# Antibody Fv interface with defensin-like protein 229

The target is defensin-like protein 229 from Arabidopsis thaliana.

Target sequence: HVREVKSVETKAKRVKKVCEKAQVFEQNCGWDGNKTCIRGFNKIKEYPFHCECGIYDAPNSRRICKCKFPYSPC

Starting Fv, numbered sequentially along each chain: VH: EVQLVQSGAEVKKPGSSVKVSCKASGYTFTWYLMHWVRQAPGQGLEWIGEILAIIDITKYNQKFKDRATLTVDKSTSTAYMELSSLRSEDTAVYYCARRDLFSDNGIFDVWGQGTLVTVSS VL: DIQMTQSPSSVSASVGDRVTITCKASQSISNYLAWYQQKPGKSPKLLIYKASTLQSGVPSRFSDSGSGTDFTLTISSLQPEDFATYFCQQSYSGPRTFGGGTKVEIK

The two are predicted to dock like this:
């Protein structure tokens, strides 16, 4: 079990040390897009700690999730 | 500054293909959708398709799906639109335009300068 | 596909006039509508998105009203730099589609 180790360097390193992945899922963002995106990834056995949720296909409610994972690289 | 710089004007014969490039700078290329839109002389805007570089997903207007190919080169932050089997009605200015993936507005906030493609015998 | 019908196709106006341009969607697009301004030889420039939000740097004389299927762009007092072609665009679903454009010309 490997945890992400925070660097001694600045905020820019924090961004570069975090793996970011995107995925399209079938359901819309709901009222809490972060949680909806996390649940989507959890169903495929991936465990992000923070997500942004966007509308991919508005009327059919597909979402696109951009999520941060506690490891680097991806 | 965010910029989209497109390749120069092209003159093509019917039946040939054209590949227009769009070089992005000033932002993280892979996290924005790149859209392609064209404008025939004196006409409105027509959406061709979109590509999301980070996961290489494309979506095409059904009108163009058999003739248009959208690709990216992540190492040069450059998007490409290829249109094959050109006809005179494909004469237009072709634009690349960026969309913020995670704003809830779905708008094109930055546009390239346009590339005139003229199809004539 | 969602069709966007824009009217009028052109309007002749003088500096100081109030100009209205309408855009009608073939089905509800909620508030997912944007307006662009395009000057000759230039690429489109975003003015308004989400049917009511002005893009940064856009003068307050530009406004939008409407939701669902019927939208109106208003220029409350036309200025010399506003002579241009204006396009609406839906961002609700499917292929992004645009209105046919409205050319605002000096009278």
């Amino acid at each position: 079990h490997v945890r992400e180790v925070k660097s001694v360097e600045t905020k820019a390193k924090r961004v570069k040390k975090v793996c970011e992945k995107a995925q399209v899922f079938e359901q819309n963002c709901g009222w809490d897009g972060n949680k909806t995106c996390i649940r989507g990834f959890n169903k495929i056995k991936e465990y992000p700690f923070h997500c942004e949720c966007g509308i991919y296909d508005a009327p059919n409610s597909r979402r696109i999730c951009k999520c941060k994972f506690p490891y680097s690289p991806c | 500054e965010v910029q989209l710089v497109q390749s120069g004007a092209e003159v093509k014969k019917p039946g040939s293909s054209v590949k227009v490039s769009c070089k992005a700078s000033g932002y993280t290329f892979t996290w924005y959708l790149m859209h392609w839109v064209r404008q025939a002389p004196g006409q409105g805007l027509e959406w061709i398709g979109e590509i999301l570089a980070i996961i290489d997903i494309t979506k095409y207007n059904q009108k163009f799906k058999d003739r248009a190919t959208l690709t990216v080169d992540k190492s040069t932050s450059t998007a490409y639109m290829e249109l094959s089997s050109l006809r005179s009605e494909d004469t237009a200015v072709y634009y690349c335009a960026r969309r913020d993936l995670f704003s809830d507005n779905g708008i094109f906030d930055v546009w390239g300068q346009g590339t005139l493609v003229t199809v004539s015998s | 596909d969602i069709q966007m019908t824009q009217s009028p196709s052109s309007v002749s106006a003088s500096v100081g006039d109030r100009v209205t341009i309408t855009c009608k969607a073939s089905q509800s697009i909620s508030n997912y509508l944007a307006w662009y301004q395009q000057k000759p030889g230039k690429s489109p420039k975003l003015l308004i998105y989400k049917a009511s939000t002005l893009q940064s740097g856009v003068p307050s004389r530009f406004s939008d009203s409407g939701s669902g299927t019927d939208f109106t762009l208003t220029i409350s007092s036309l200025q010399p730099e506003d002579f241009a072609t204006y396009f609406c665009q839906q961002s609700y679903s499917g292929p992004r589609t645009f209105g046919g454009g409205t050319k605002v010309e000096i009278k």

All structures and binding effects here are computed predictions that experiments would still have to confirm.

## CDR-H1 and CDR-H3 against the target strands

In this binder, VH W31L is predicted to reduce binding. VH W31, in CDR-H1, rests against target A22 and K66, whereas the leucine variant cannot be placed reliably on the target. The broad indole ring may help seat the starting Fv, but there are no trustworthy new contacts to check that idea against. The starting design remains the baseline.

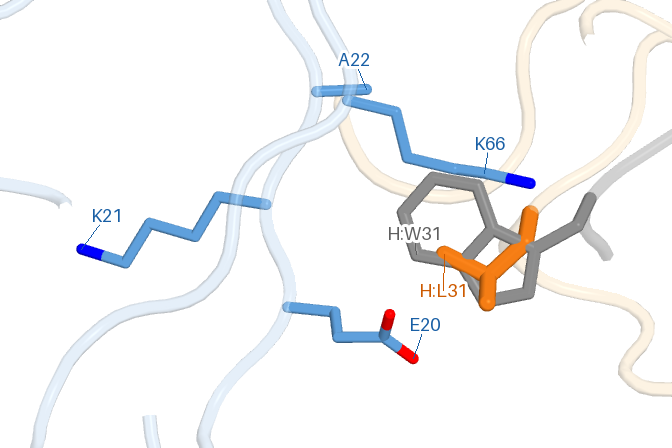
VH W31L near target E20, K21, A22 and K66, with the old side chain in gray, the new one in orange and target residues in blue. Throughout, dashed lines are the polar contacts of just the one model drawn; the text goes by what most predictions agree on, which may be fewer bonds.

Versus the baseline, VH L101V is predicted to bind slightly better. The leucine in CDR-H3 lies against target I64. Valine keeps that contact, and its backbone forms a hydrogen bond with the backbone of target I55. VH R99 also gains a hydrogen bond to the target I55 backbone, VH I57 meets target Y56, and VL Y92 trades contact with target A58 for a hydrogen bond to target N60.

Valine is short and beta-branched and favors an extended backbone, which may help the loop line up along the target strand. This variant becomes the baseline.

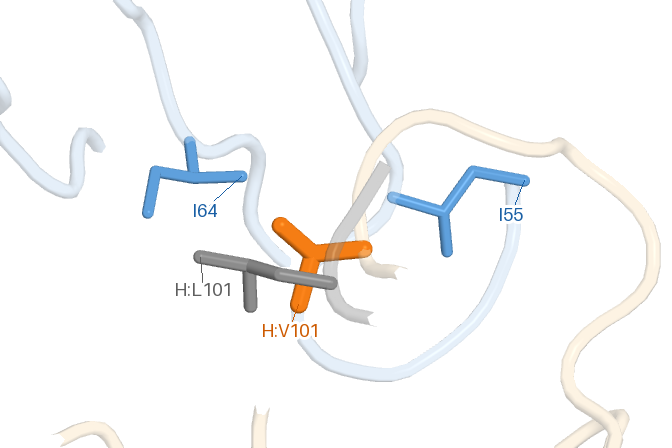
VH L101V with target I55 and I64.

The next variant, VH R99E, is modelled to bind more weakly than the baseline. The CDR-H3 arginine makes hydrogen bonds to the backbone of target I55 and Y56, while glutamate yields no dependable bound arrangement. A carboxylate cannot donate hydrogen bonds as arginine does, and its negative charge may be unwelcome near backbone carbonyls and target D57. Arginine stays.

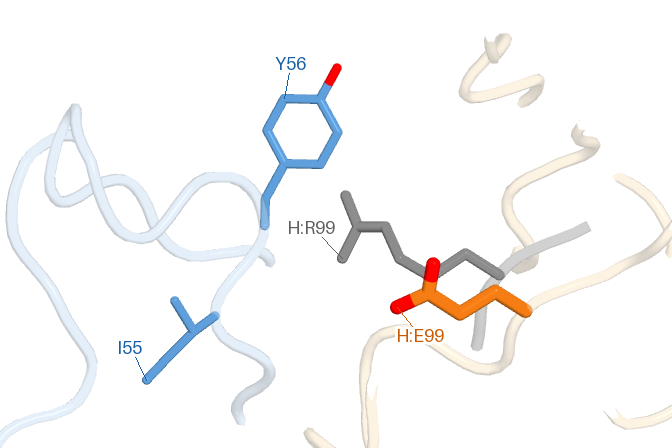
VH R99E with target I55 and Y56.

If we introduce VH W31Y, we can expect looser binding. Tryptophan still covers target A22 and K66 in the baseline, but with tyrosine the position of the Fv on the target becomes uncertain. An aromatic ring alone is apparently not enough to stand in for tryptophan, although the contacts do not show why. The replacement is dropped.

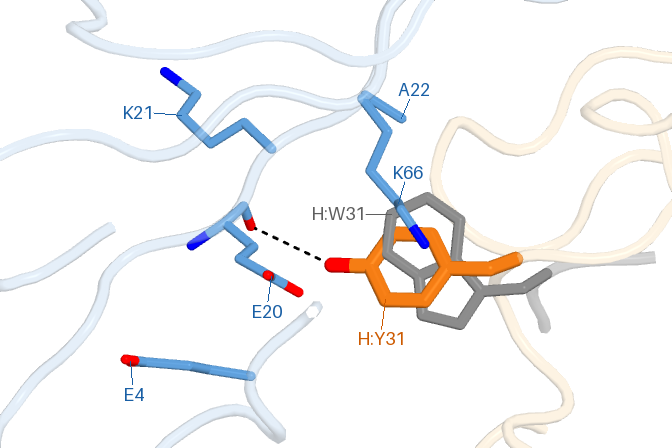
VH W31Y with target E4, E20, K21, A22 and K66.

## CDR-H2 and CDR-H1 around target Y56 and A22

The VH L52F variant is likely to bind the target about as well as the baseline. The leucine in CDR-H2 touches both Y56 and I64 of the target. Phenylalanine keeps only the latter, and the Fv shifts. VH R99 loses its hydrogen bonds to the target backbone, and VH I55 takes over from VH I57 against target Y56. Meanwhile, VH W31 reaches target E20 and VH D104 settles against target I55. These gains and losses appear to balance, and leucine is retained.

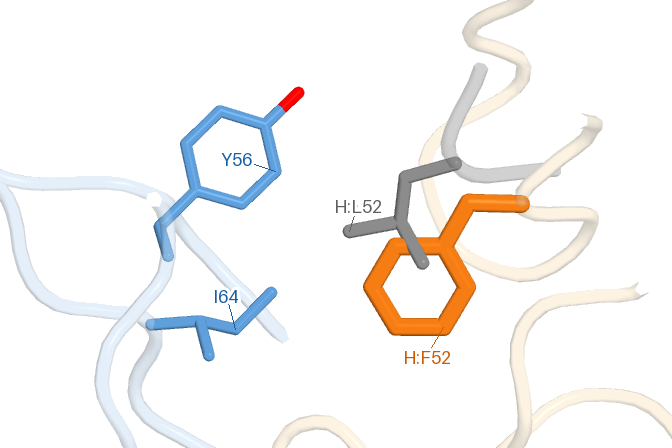
VH L52F with target Y56 and I64.

With VH I54L in place, the binder is predicted to match the baseline. The CDR-H2 isoleucine sits against target V2 and A22, whereas leucine only grazes A22. Contacts between VH I55 and target A22 and between VL Y92 and target P59 disappear, while VH F102 picks up target H1 and VH D104 picks up target I55. The interface seems able to absorb this change in side-chain branching, but the replacement is not carried forward.

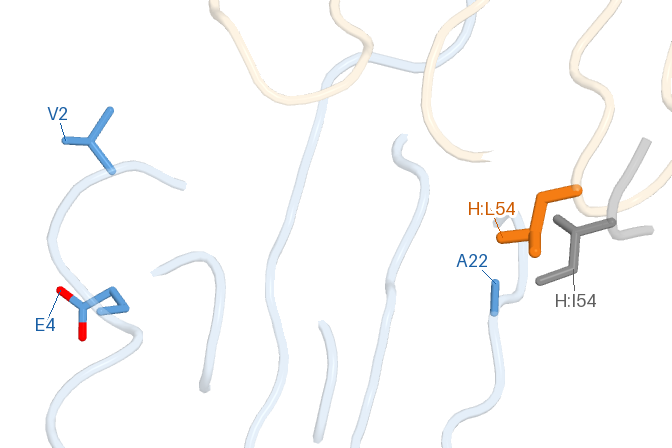
VH I54L with target V2, E4 and A22.

In this binder, which now carries VH V101, VH W31L leaves predicted binding about the same. Leucine keeps tryptophan's contact with target K66 but gives up target A22. VH I54 also reaches target K66, and VH R99 loses its hydrogen bond to the target I55 backbone. The same replacement is unfavorable in the starting design, so its effect seems to depend on context, perhaps because a better seated CDR-H3 leaves the Fv less reliant on the indole. The baseline keeps tryptophan.

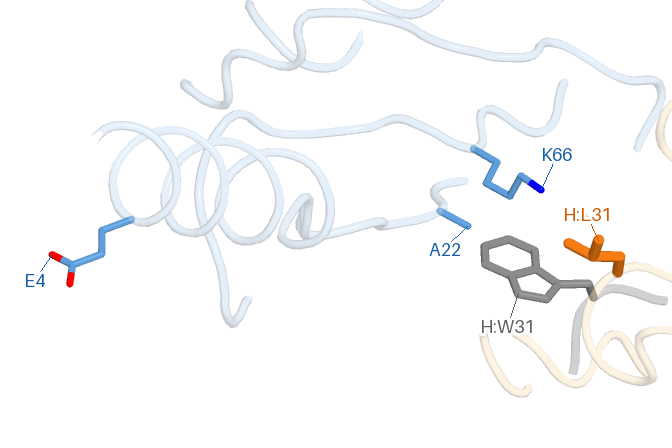
VH W31L with target E4, A22 and K66.

## CDR-H3 and CDR-L3 near target I55 to P59

Versus the baseline, VH D104G is expected to bind about equally well. Aspartate and glycine both make only marginal contact with target I55, suggesting that this CDR-H3 side chain contributes little directly. Farther away, VH W31 gains target V8, T10 and E20, while both it and VH I55 lose target A22. The rearrangement brings no clear benefit, and aspartate stays.

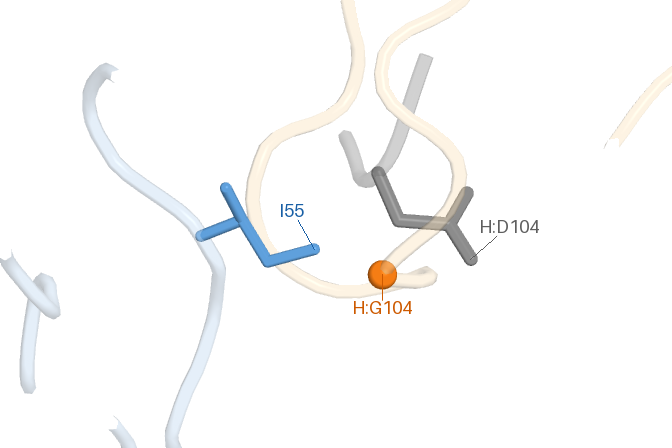
VH D104G with target I55.

The next variant, VL S91N, is computed to bind about as strongly as the baseline. The CDR-L3 serine just brushes target D57, and asparagine finds no consistent partner. VH W31 gains target E20 and K21, VH K59 replaces VH I57 against target Y56, and VH R99 loses its hydrogen bonds to the target backbone. Serine is kept.

Those hydrogen bonds also vanish without a clear penalty in VH L52F. The result for VH R99E may therefore owe more to the reversed charge than to the missing bonds.

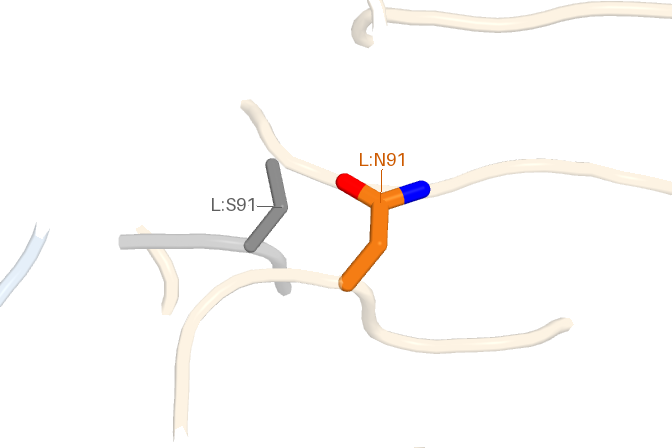
VL S91N, with no target residue close enough to be drawn.

If we introduce VH G106L, we can expect much tighter binding. The glycine in CDR-H3 has no lasting contact with the target, whereas leucine nestles against target I55 and P59. VH F102 loses its contact with target I64 in the process.

The target's isoleucine and proline offer a nonpolar surface that glycine has no side chain to cover. Burying it under leucine is the likely source of the gain, and replacing a flexible glycine may also steady the loop. The baseline now carries VH L101V/G106L.

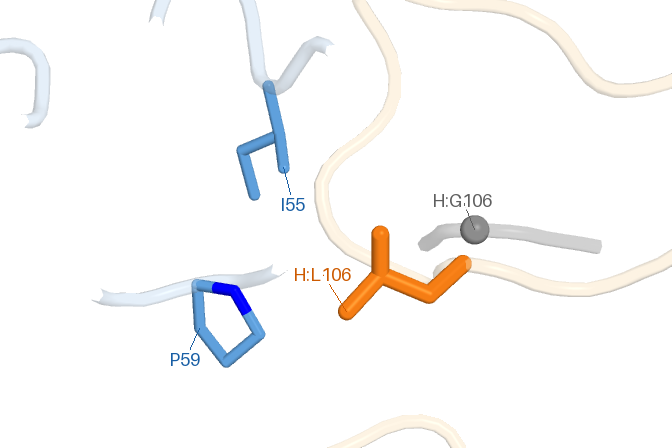
VH G106L with target I55 and P59.

## Nonpolar contacts at target V24, Y56 and I64

The VH I57F variant is likely to bind about as well as the baseline. In CDR-H2, isoleucine already lies against target V24 and Y56. Phenylalanine keeps both and adds a backbone hydrogen bond to target Y56. The smaller side chain may already cover the useful surface, and an extra hydrogen bond need not pay off when its partners could otherwise bond with water. Isoleucine remains.

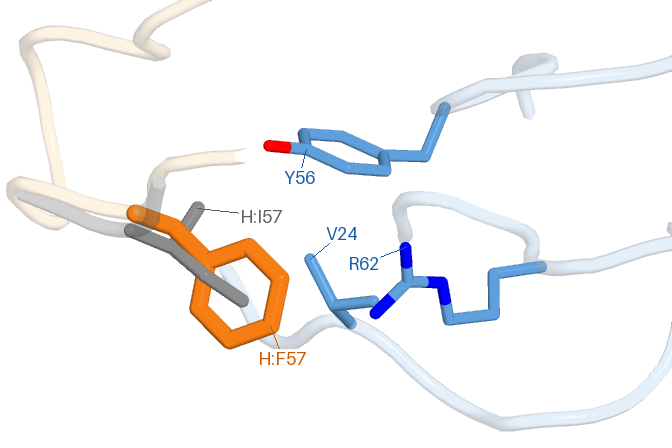
VH I57F with target V24, Y56 and R62.

With VH V101F in place, the binder is predicted to underperform the baseline. Phenylalanine preserves valine's backbone hydrogen bond with target I55 and its contact with target I64, and it extends to target K66. However, neighboring VH F102 comes away from target C53 and G54. New contacts from VH W31 to target E20 and K21, and from VH I55 to target Q23, evidently do not compensate.

Together with valine's slight edge over leucine, this suggests that a compact side chain here lets CDR-H3 fit the strand best. Valine is kept.

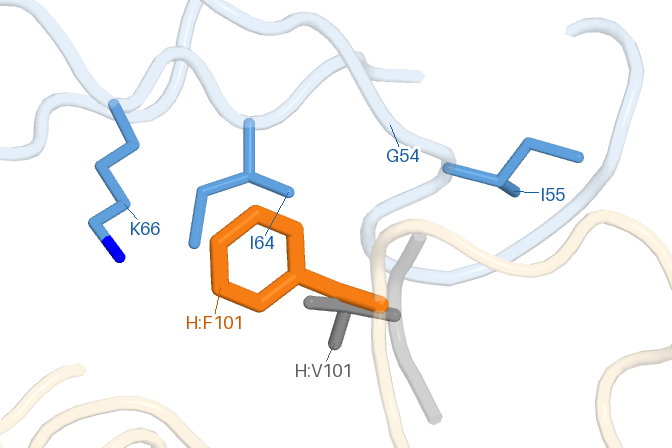
VH V101F with target G54, I55, I64 and K66.

## CDR-H1 and CDR-H2 near target K66 and D57

In this binder, VH W31D is predicted to boost binding. Tryptophan lies against target A22 and K66, while aspartate gives up that packing and forms a salt bridge with K66. VH I54 also gains contact with the same lysine.

Lysine has a charged tip on a hydrocarbon stem, so an acidic partner with a nonpolar neighbor plausibly suits it better than a large ring does. The baseline becomes VH W31D/L101V/G106L.

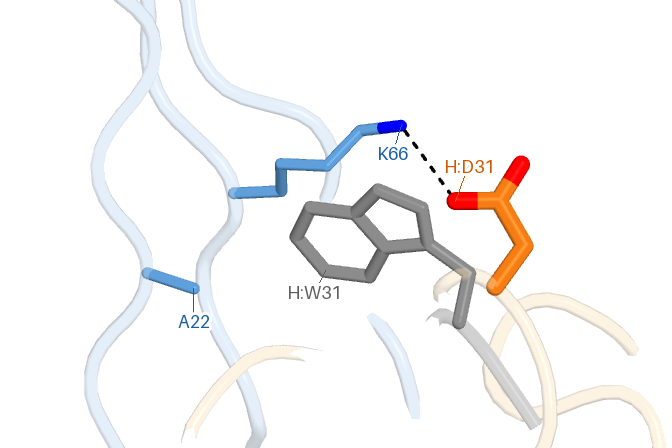
VH W31D with target A22 and K66.

Versus the baseline, VH T58I is predicted to bind worse. The CDR-H2 threonine only skims target Y56 and isoleucine makes no persistent contact, so direct interactions explain little. Elsewhere, VH E50 comes close to the similarly charged target D57, VH L33 loses target Y56, and VH L106 loses target P59. The repulsion and lost packing may outweigh new contacts from VH K59 to target Y56 and from VH F102 to target I64. Threonine stays.

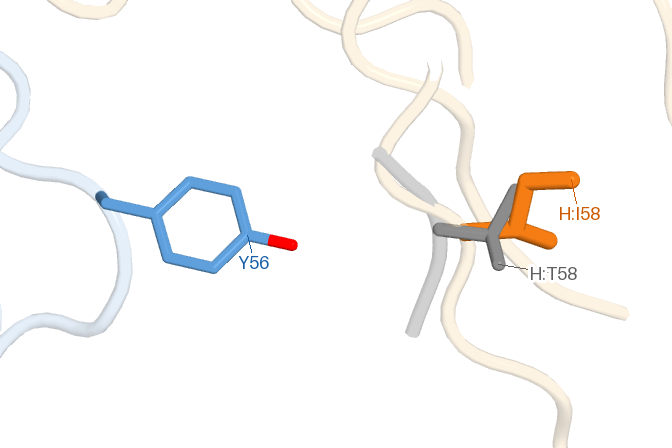
VH T58I with target Y56.

The VH D31Y variant is modelled to bind more weakly than the baseline. Tyrosine leans against target K66 but cannot reproduce aspartate's salt bridge, and VH I54 loses its own contact with that lysine. VH I55 gains target V24 and VH F102 gains target I64, apparently without making up the difference. The result supports charge pairing as the advantage of aspartate, which is retained.

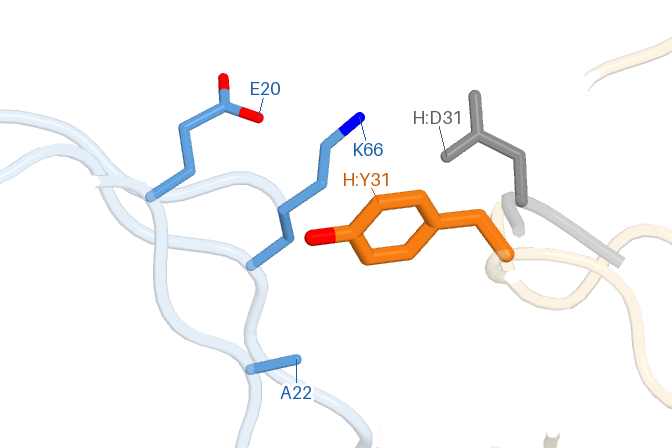
VH D31Y with target E20, A22 and K66.

## The whole interface

The best design overall is VH W31D/L101V/G106L with an unchanged VL. It is predicted to bind far better than the starting Fv, and its interface is modelled with moderate confidence.

Final sequence: VH: EVQLVQSGAEVKKPGSSVKVSCKASGYTFTDYLMHWVRQAPGQGLEWIGEILAIIDITKYNQKFKDRATLTVDKSTSTAYMELSSLRSEDTAVYYCARRDVFSDNLIFDVWGQGTLVTVSS VL: DIQMTQSPSSVSASVGDRVTITCKASQSISNYLAWYQQKPGKSPKLLIYKASTLQSGVPSRFSDSGSGTDFTLTISSLQPEDFATYFCQQSYSGPRTFGGGTKVEIK

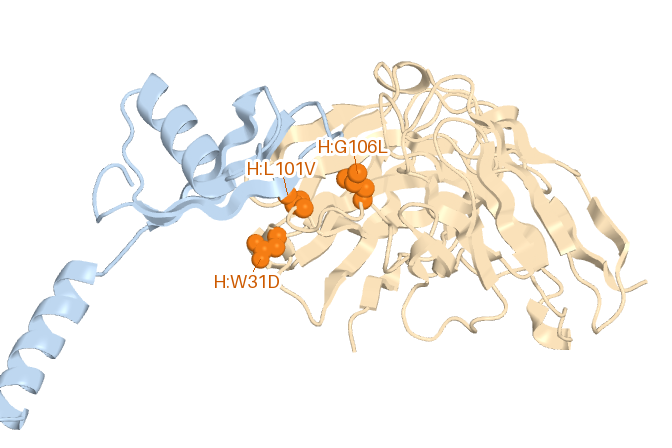
The final complex, with the target in pale blue, the binder in pale orange and the side chains that differ from the start as orange spheres.

The predictions favor a CDR-H3 that follows the target from E52 to P59. The largest gain comes from a nonpolar side chain, leucine, at VH 106 over target I55 and P59. A compact valine suits VH 101, where the backbone pairs with target I55, while VH F102 covers target E52, C53, G54 and K66. At VH 99, arginine supplies hydrogen bonds to the target backbone.

In CDR-H1, the preferred residue among those tried at VH 31 is aspartate, paired with target K66. Nonpolar VH L33, L52, I54, I55 and I57 cover the surface around target A22, V24, Y56 and I64, and the hydrophobic replacements tried in this group bring no clear gain. VH K59 forms a salt bridge with target D57, although it also lies near the positive target R62, and VL Y32 rests on target P59. Neither position is tested by a replacement.

The predictions argue against glutamate at VH 99, a bulky ring at VH 101, tyrosine at VH 31 and isoleucine at VH 58. They favor covering the target's I55 and P59 surface, fitting closely along its strand and giving its K66 an acidic partner.